An arginine with three hydrophobic or tiny neighbors just before it on its strand, isoleucine, glycine and isoleucine, marks this site on the urease accessory protein UreE. The binder is a helical miniprotein of 84 residues. All structures and outcomes here are computed, and none has been confirmed by experiment.

Target sequence: MIIEEIVGNIANFSDSEKGKHMEKVYLENSDLVKRIQRVTTDHGNEIGIRLKQPIDLQYGDILYKDDKNMIVVDVNSEDLLVIKPRTLQEMGDIAHQLGNRHLPAQFTETEMLVQYDYLVESLLKDLGIPYEHEDRKVNKAFRHIGHSHD

Starting binder: QNFMSEEERDEAFNILFDLLEIAAEEGNLSLIRPVLERLYKVIGGDEELFEDIYNYAVFLIDENDEQLKFEVAQVFEEIIRENQ

Predicted complex (target, then binder):
């Protein structure tokens, strides 16, 4: 089976789609940027992904659907520093320092997420900025500065 | 190579990849080689991406055609070696 397009995302499920059997492809974060890959589903089915557009995969992307079944992207949990700045000044300080180190980051309304690195953890301790070391699913790829697909 | 727009490069990639799919499914080594050579140039020598392209092409080859898989592996290694 060859997948050439993303046909939806589970965040936008219709009622008819909610009843379908879900087969999953578990990807590492580094695989989310790969438009060309051979993957095995959680049912042991081998599929080829060949996306014709320069887009990333993300959590919940629907690769295939029919009347009864769908194949959906899931992500493996990975080791994170979840940075929880208390003030705009703390967020600005840590974002600027990690940006100077070319470290990719993601943001929620209240958190800055980076992949675990013991040097970053040491920096956070030195700055006194609250953080947690967690295993968490990250919905989108971490991209290095200077690498982007539109 | 360096004179193509990003849009022109992406179009060339998709055309070449379509040819690779046809050639791999048909078991046509004489087409697979020049298509892989041009794909390598279009992607700017990105070896990680080229390995992904190679693995995908092998996935399309008849699972019982071990000789073709071996020959395509040799083509893959030759292209990397010749362009380093």

That arginine is the target's Arg50. The binder approaches it and the surrounding strands with helices 1 and 3. Each candidate mutates the incumbent, the best design so far, and is compared with it.

## Candidate 1

What happens with F13L and D18M in helix 1, plus L60V in helix 3?

Prediction: A large loss, so the starting design stays. In it, Phe13 rests on the target's Ile36, Asp18 forms a salt bridge with Arg50, and Leu60 meets Ile2. The mutant cannot be placed reliably. Methionine cannot replace the salt bridge, but any of the mutations could contribute.

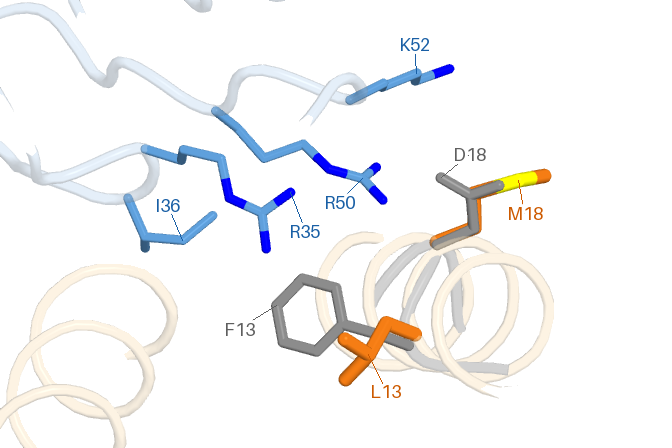
D18M and F13L are overlaid on the earlier pose near target Arg35, Ile36, Arg50 and Lys52, with old side chains gray, new ones orange and target residues blue. Throughout, dashed lines are the polar contacts of just the one model drawn; only those that persist from model to model count as bonds in the text.

## Candidate 2

How does F17A in helix 1 fare?

Prediction: The modelled interface improves, making this the incumbent. Phe17 lies against the target's Ile36 and Arg50, whereas alanine only grazes Arg50. The binder's Ile53 now reaches Ile36, and its Asn14 gains a hydrogen bond to Arg35. Removing the ring may let these neighbors settle closer.

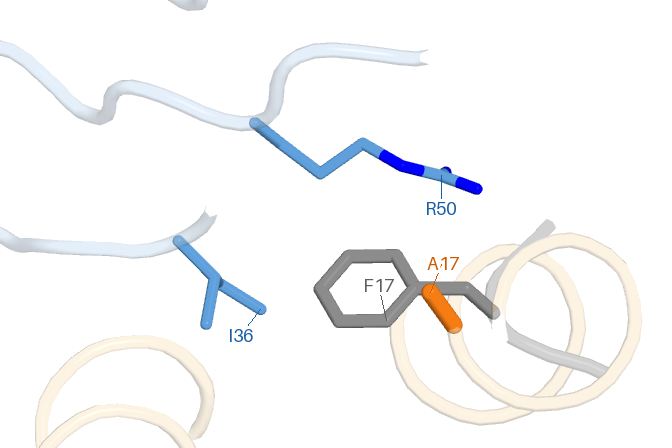
F17A is shown beside target Ile36 and Arg50.

## Candidate 3

What follows from S5T, in a loop near the binder's start?

Prediction: Essentially no change, and the incumbent stays. Neither serine nor threonine holds a contact with the target, so the extra methyl group probably has little to act on.

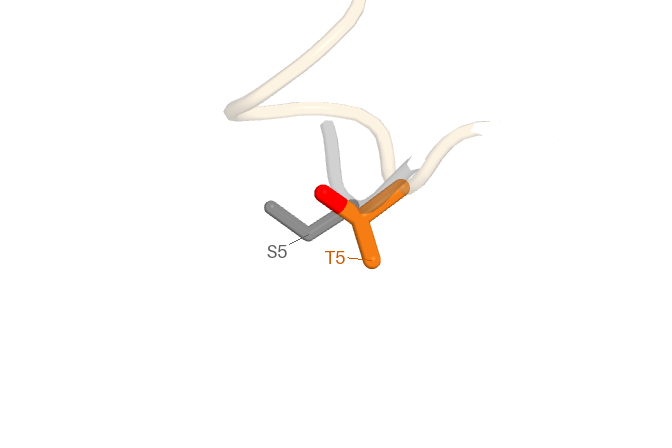
S5T is shown with no target residue close enough to draw.

## Candidate 4

What do E48D, L49A and V58D do together in helix 3?

Prediction: They bring a large gain, and all are carried forward. Binder position 58 goes from brushing the target's Arg38 to forming a salt bridge with it. Position 48 gives up its bridge to Lys34, position 49 loses a faint contact with Ile36, and Ala17 settles against Arg50. The new charge pair is a plausible cause, though its effect is not isolated.

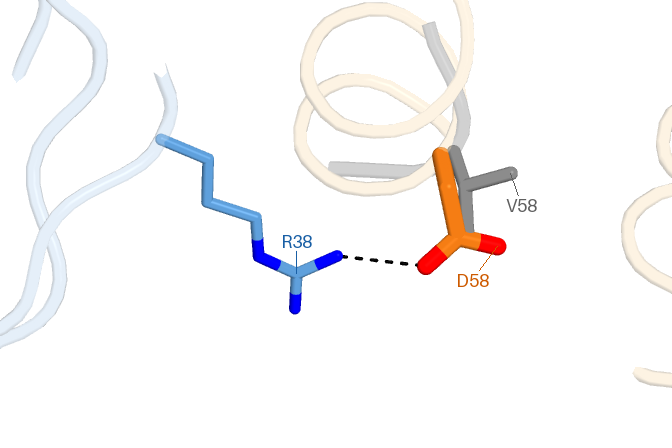
V58D is shown beside target Arg38.

## Candidate 5

How does the design respond to E11K in helix 1 and D52G in helix 3?

Prediction: A gain, and this becomes the incumbent. Binder position 11 has no lasting target contact either way. Asp52 lies against the target's Lys34 in a salt bridge, while glycine instead skims Ile36, Gln37 and Arg38. The Asn14 bond to Arg35 disappears, and Leu60 eases away from Ile2. These losses do not explain the gain, although glycine may allow a closer approach to the strand.

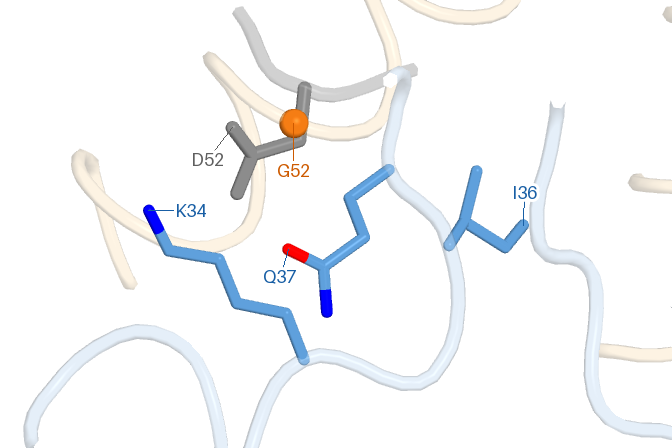
D52G is shown with target Lys34, Ile36 and Gln37.

## Candidate 6

What comes of F13D and N14D in helix 1 with N55W in helix 3?

Prediction: The modelled interface deteriorates sharply, and the mutations are dropped. In the incumbent, Phe13 covers the target's Arg35 and Ile36, Asn14 hydrogen-bonds to Arg50 and the Lys52 backbone, and Asn55 leans on Arg38. No dependable pose emerges for the mutant. A charge against isoleucine, a lost amide donor or a bulky tryptophan could each be responsible.

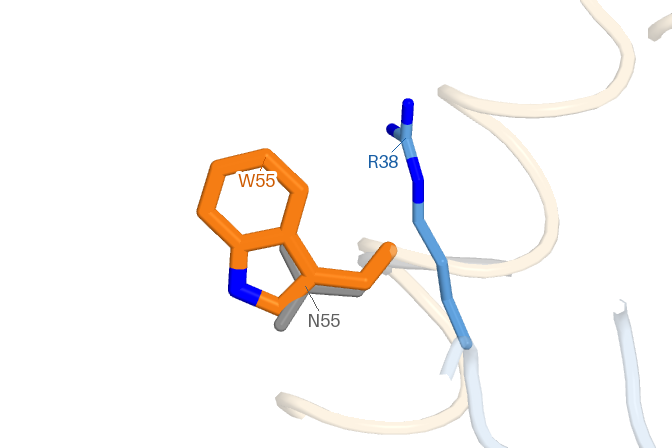
N55W is overlaid on the earlier pose beside target Arg38.

## Candidate 7

What is the effect of D10S in helix 1 with G52D in helix 3?

Prediction: A loss, so the incumbent stands. The binder's Asp10 has a salt bridge to the target's Arg35 and touches Pro54; serine keeps only a hydrogen bond to Arg35. Restored Asp52 pairs with Lys34 again, and Asn14 regains its bond to Arg35. The loss may come from the weaker link at position 10, the returning side chain at 52, or both.

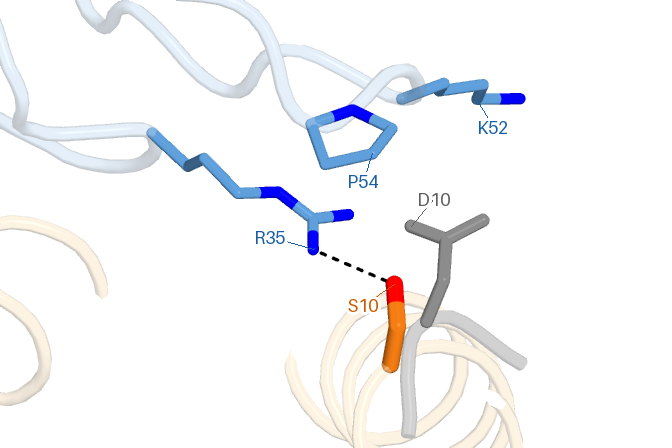
D10S is shown with target Arg35, Lys52 and Pro54.

## Candidate 8

Where do F13I and E21Y in helix 1, with Y56I in helix 3, leave the design?

Prediction: Far behind the incumbent, which is kept. The mutant's position on the target is uncertain. It lacks the Glu21 salt bridge to the target's Arg50, the Phe13 ring over Arg35 and Ile36, and the Tyr56 ring spanning Ile2, Ile36, Gly48 and Arg50. Isoleucine probably cannot cover that breadth, but the causes are entangled.

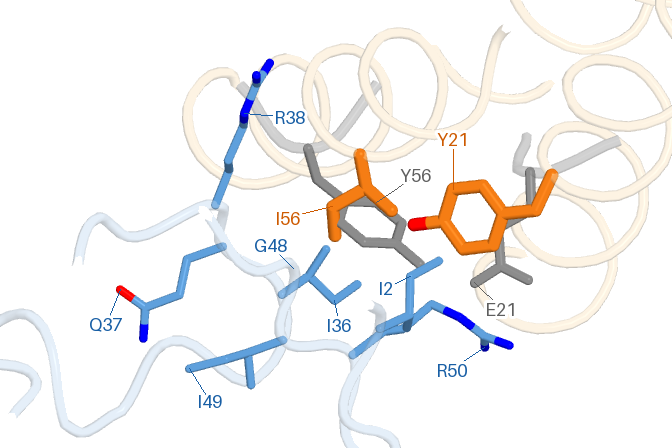
Y56I and E21Y are shown with target Ile2, Ile36, Gln37, Arg38, Gly48, Ile49 and Arg50.

## Candidate 9

How do D18Q in helix 1 and N55Q and Y56L in helix 3 perform?

Prediction: The loss is large, and none is retained. No reliable binding arrangement is found. Glutamine removes the charge that the binder's Asp18 offers the target's Arg50, position 55 lengthens beside Arg38, and leucine replaces the broad Tyr56 ring. Charge and ring both seem likely to matter.

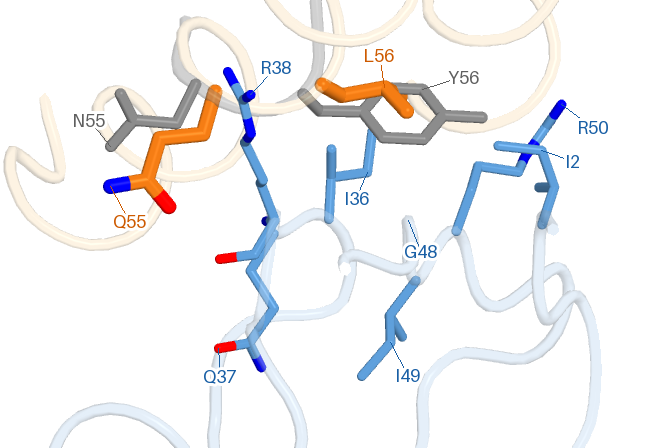
Y56L and N55Q are overlaid on the earlier pose near target Ile2, Ile36, Gln37, Arg38, Gly48, Ile49 and Arg50.

## Candidate 10

What results from N14S in helix 1 and F59L in helix 3?

Prediction: The modelled interface deteriorates greatly, leaving the incumbent in place. Of Asn14's bonds to the target's Arg50 and Lys52, serine keeps only a backbone hydrogen bond with Arg50. Phe59 spreads over Ile2, Arg38, Glu46, Ile47 and Gly48, but leucine reaches only Arg38. The binder's Ala17 also loses its hold on Arg50. Both replacements appear too small for their places.

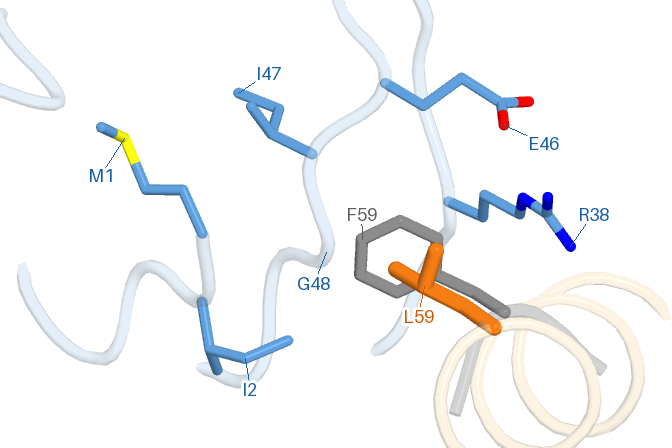
F59L is shown with target Met1, Ile2, Arg38, Glu46, Ile47 and Gly48.

## Candidate 11

What happens with F13L, L31I and N55D, in helices 1, 2 and 3 respectively?

Prediction: The result is about level, and the incumbent remains. Leu13 preserves the contacts with the target's Arg35 and Ile36, Asp55 still leans on Arg38, and binder position 31 stays out of the interface. This suggests that F13L is not the main problem in candidate 1, although the background differs.

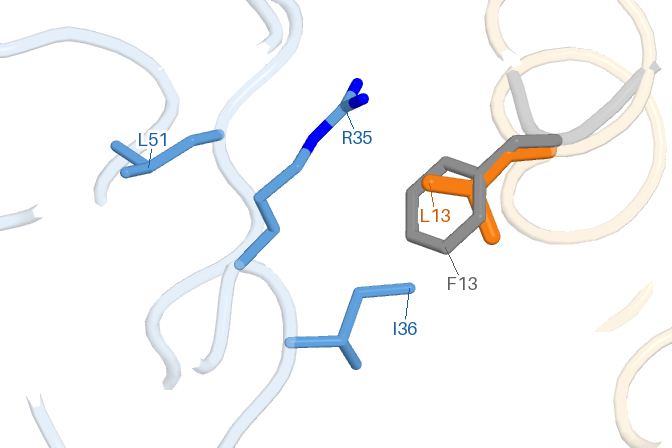
F13L is shown with target Arg35, Ile36 and Leu51.

## Candidate 12

How does E6S in helix 1 turn out?

Prediction: No appreciable change, so it is not adopted. Neither side chain engages the target consistently, and the charge here seems dispensable.

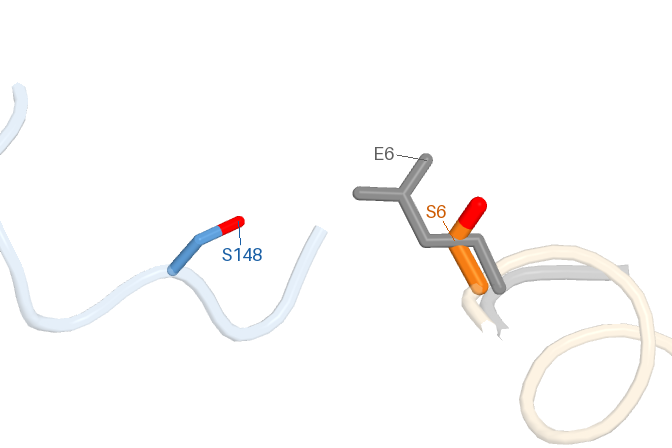
E6S is shown near target Ser148.

## Candidate 13

What do D18E in helix 1 and L60M in helix 3 produce?

Prediction: A large loss, and both are discarded. Glutamate keeps the charge of the binder's Asp18 but loses its salt bridge, only grazing the target's Arg50. Asn14 also loses its bonds to Arg50 and picks up Arg35. Closer contacts from Met60 to Ile2, and from Tyr56 to Gln37 and Ile49, do not compensate. The longer acid probably upsets the geometry around Arg50.

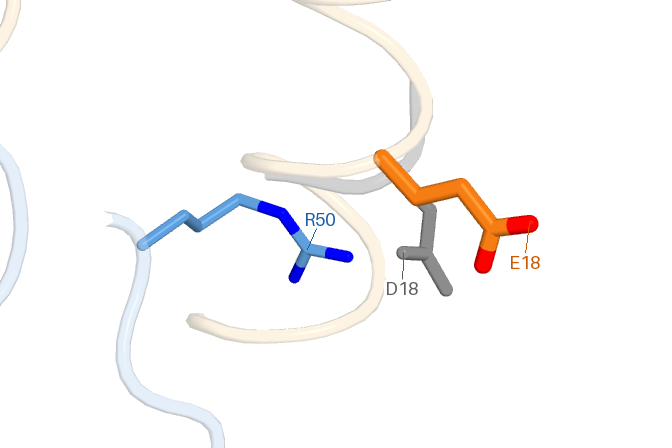
D18E is shown beside target Arg50.

## Candidate 14

What follows from D18W in helix 1 with Y56F in helix 3?

Prediction: The modelled interface deteriorates markedly, and the incumbent holds. Trp18 makes no lasting contact, and Asn14 again trades the target's Arg50 for Arg35. Phe56 keeps the tyrosine's partners and adds Ile49, while the binder's Glu21 and Leu60 settle against Ile2. The disruption around Arg50 looks the likelier cause, though Y56F is never tested alone.

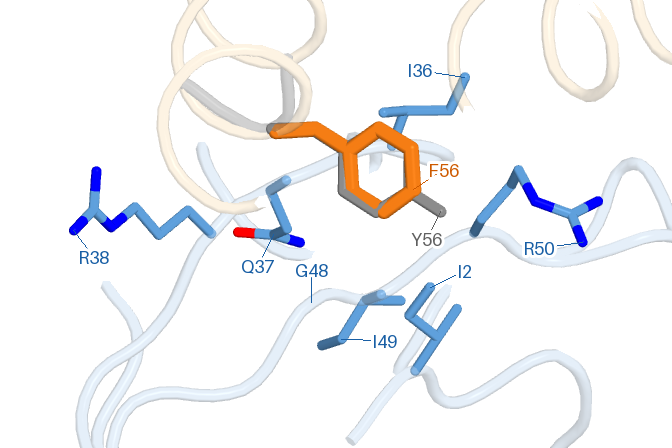
Y56F is shown with target Ile2, Ile36, Gln37, Arg38, Gly48, Ile49 and Arg50.

## Candidate 15

What is the effect of A17W in helix 1?

Prediction: A large loss, so alanine is kept. Ala17 fits against the target's Arg50, but with tryptophan no trustworthy pose is found. Since alanine also outperforms phenylalanine, this spot appears too tight for a ring.

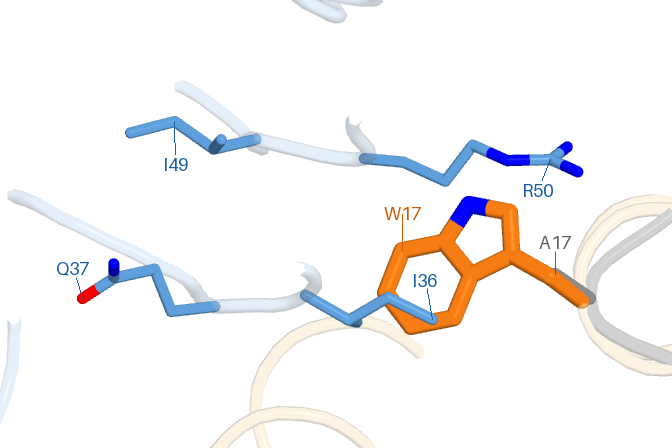
A17W is overlaid on the earlier pose near target Ile36, Gln37, Ile49 and Arg50.

## Candidate 16

How does D18Q in helix 1 fare with I53L and L60I in helix 3?

Prediction: The loss is again large, and the mutant, whose placement is uncertain, is set aside. It removes the charge facing the target's Arg50 and reshapes the side chains beside Ile36 and Ile2. Every replacement of the binder's Asp18 accompanies a large loss, which implicates it, although it is never changed alone.

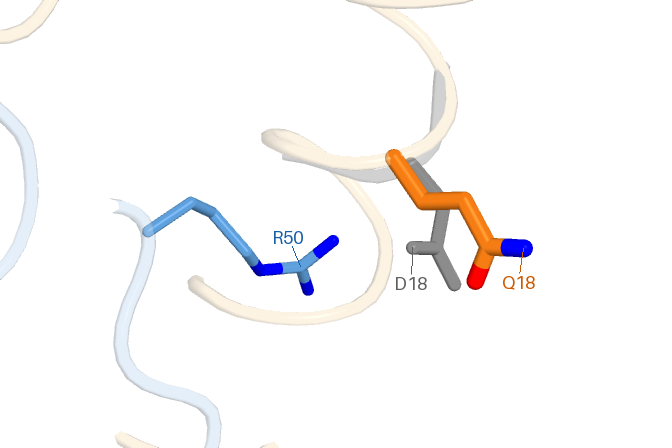
D18Q is overlaid on the earlier pose beside target Arg50.

## What the target favors

The best design is candidate 5, carrying E11K, F17A, E48D, L49A, D52G and V58D. Its modelled interface is confidently placed and far better than the starting one.

Final binder: QNFMSEEERDKAFNILADLLEIAAEEGNLSLIRPVLERLYKVIGGDEDAFEGIYNYADFLIDENDEQLKFEVAQVFEEIIRENQ

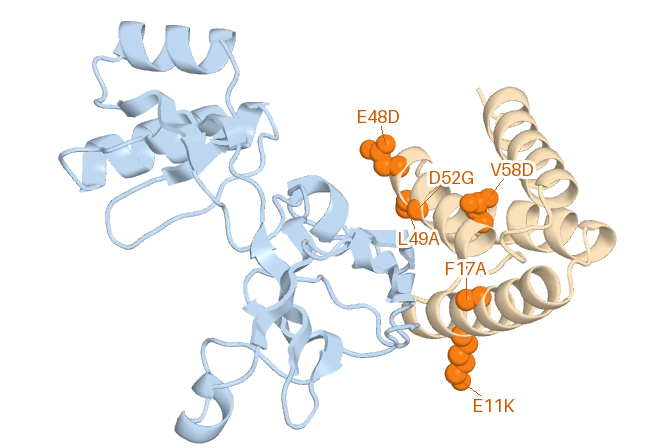
The final complex shows the target in pale blue, the binder in pale orange and side chains that differ from the start as orange spheres.

The predictions favor a precise polar setting for the target's Arg50: the binder's short, acidic Asp18, hydrogen-bonding Asn14 and salt-bridging Glu21, with a small alanine at 17. They also favor acids at binder positions 10 and 58, facing Arg35 and Arg38, though neither is tested alone.

The target's Ile2, Ile36 and Gly48 appear to suit broad aromatic cover from binder positions 56 and 59. Hydrophobic side chains at 13 and 53 complete the contact with Ile36, with leucine apparently tolerated at 13. Glycine at 52 accompanies the best result, and salt bridges to the target's Lys34 seem expendable.

The predictions argue against bulk at binder position 17, a longer or uncharged residue at 18, altering Asn14, and swapping the rings at 56 or 59 for aliphatic side chains. The mutations tried at positions 5 and 6 make little difference.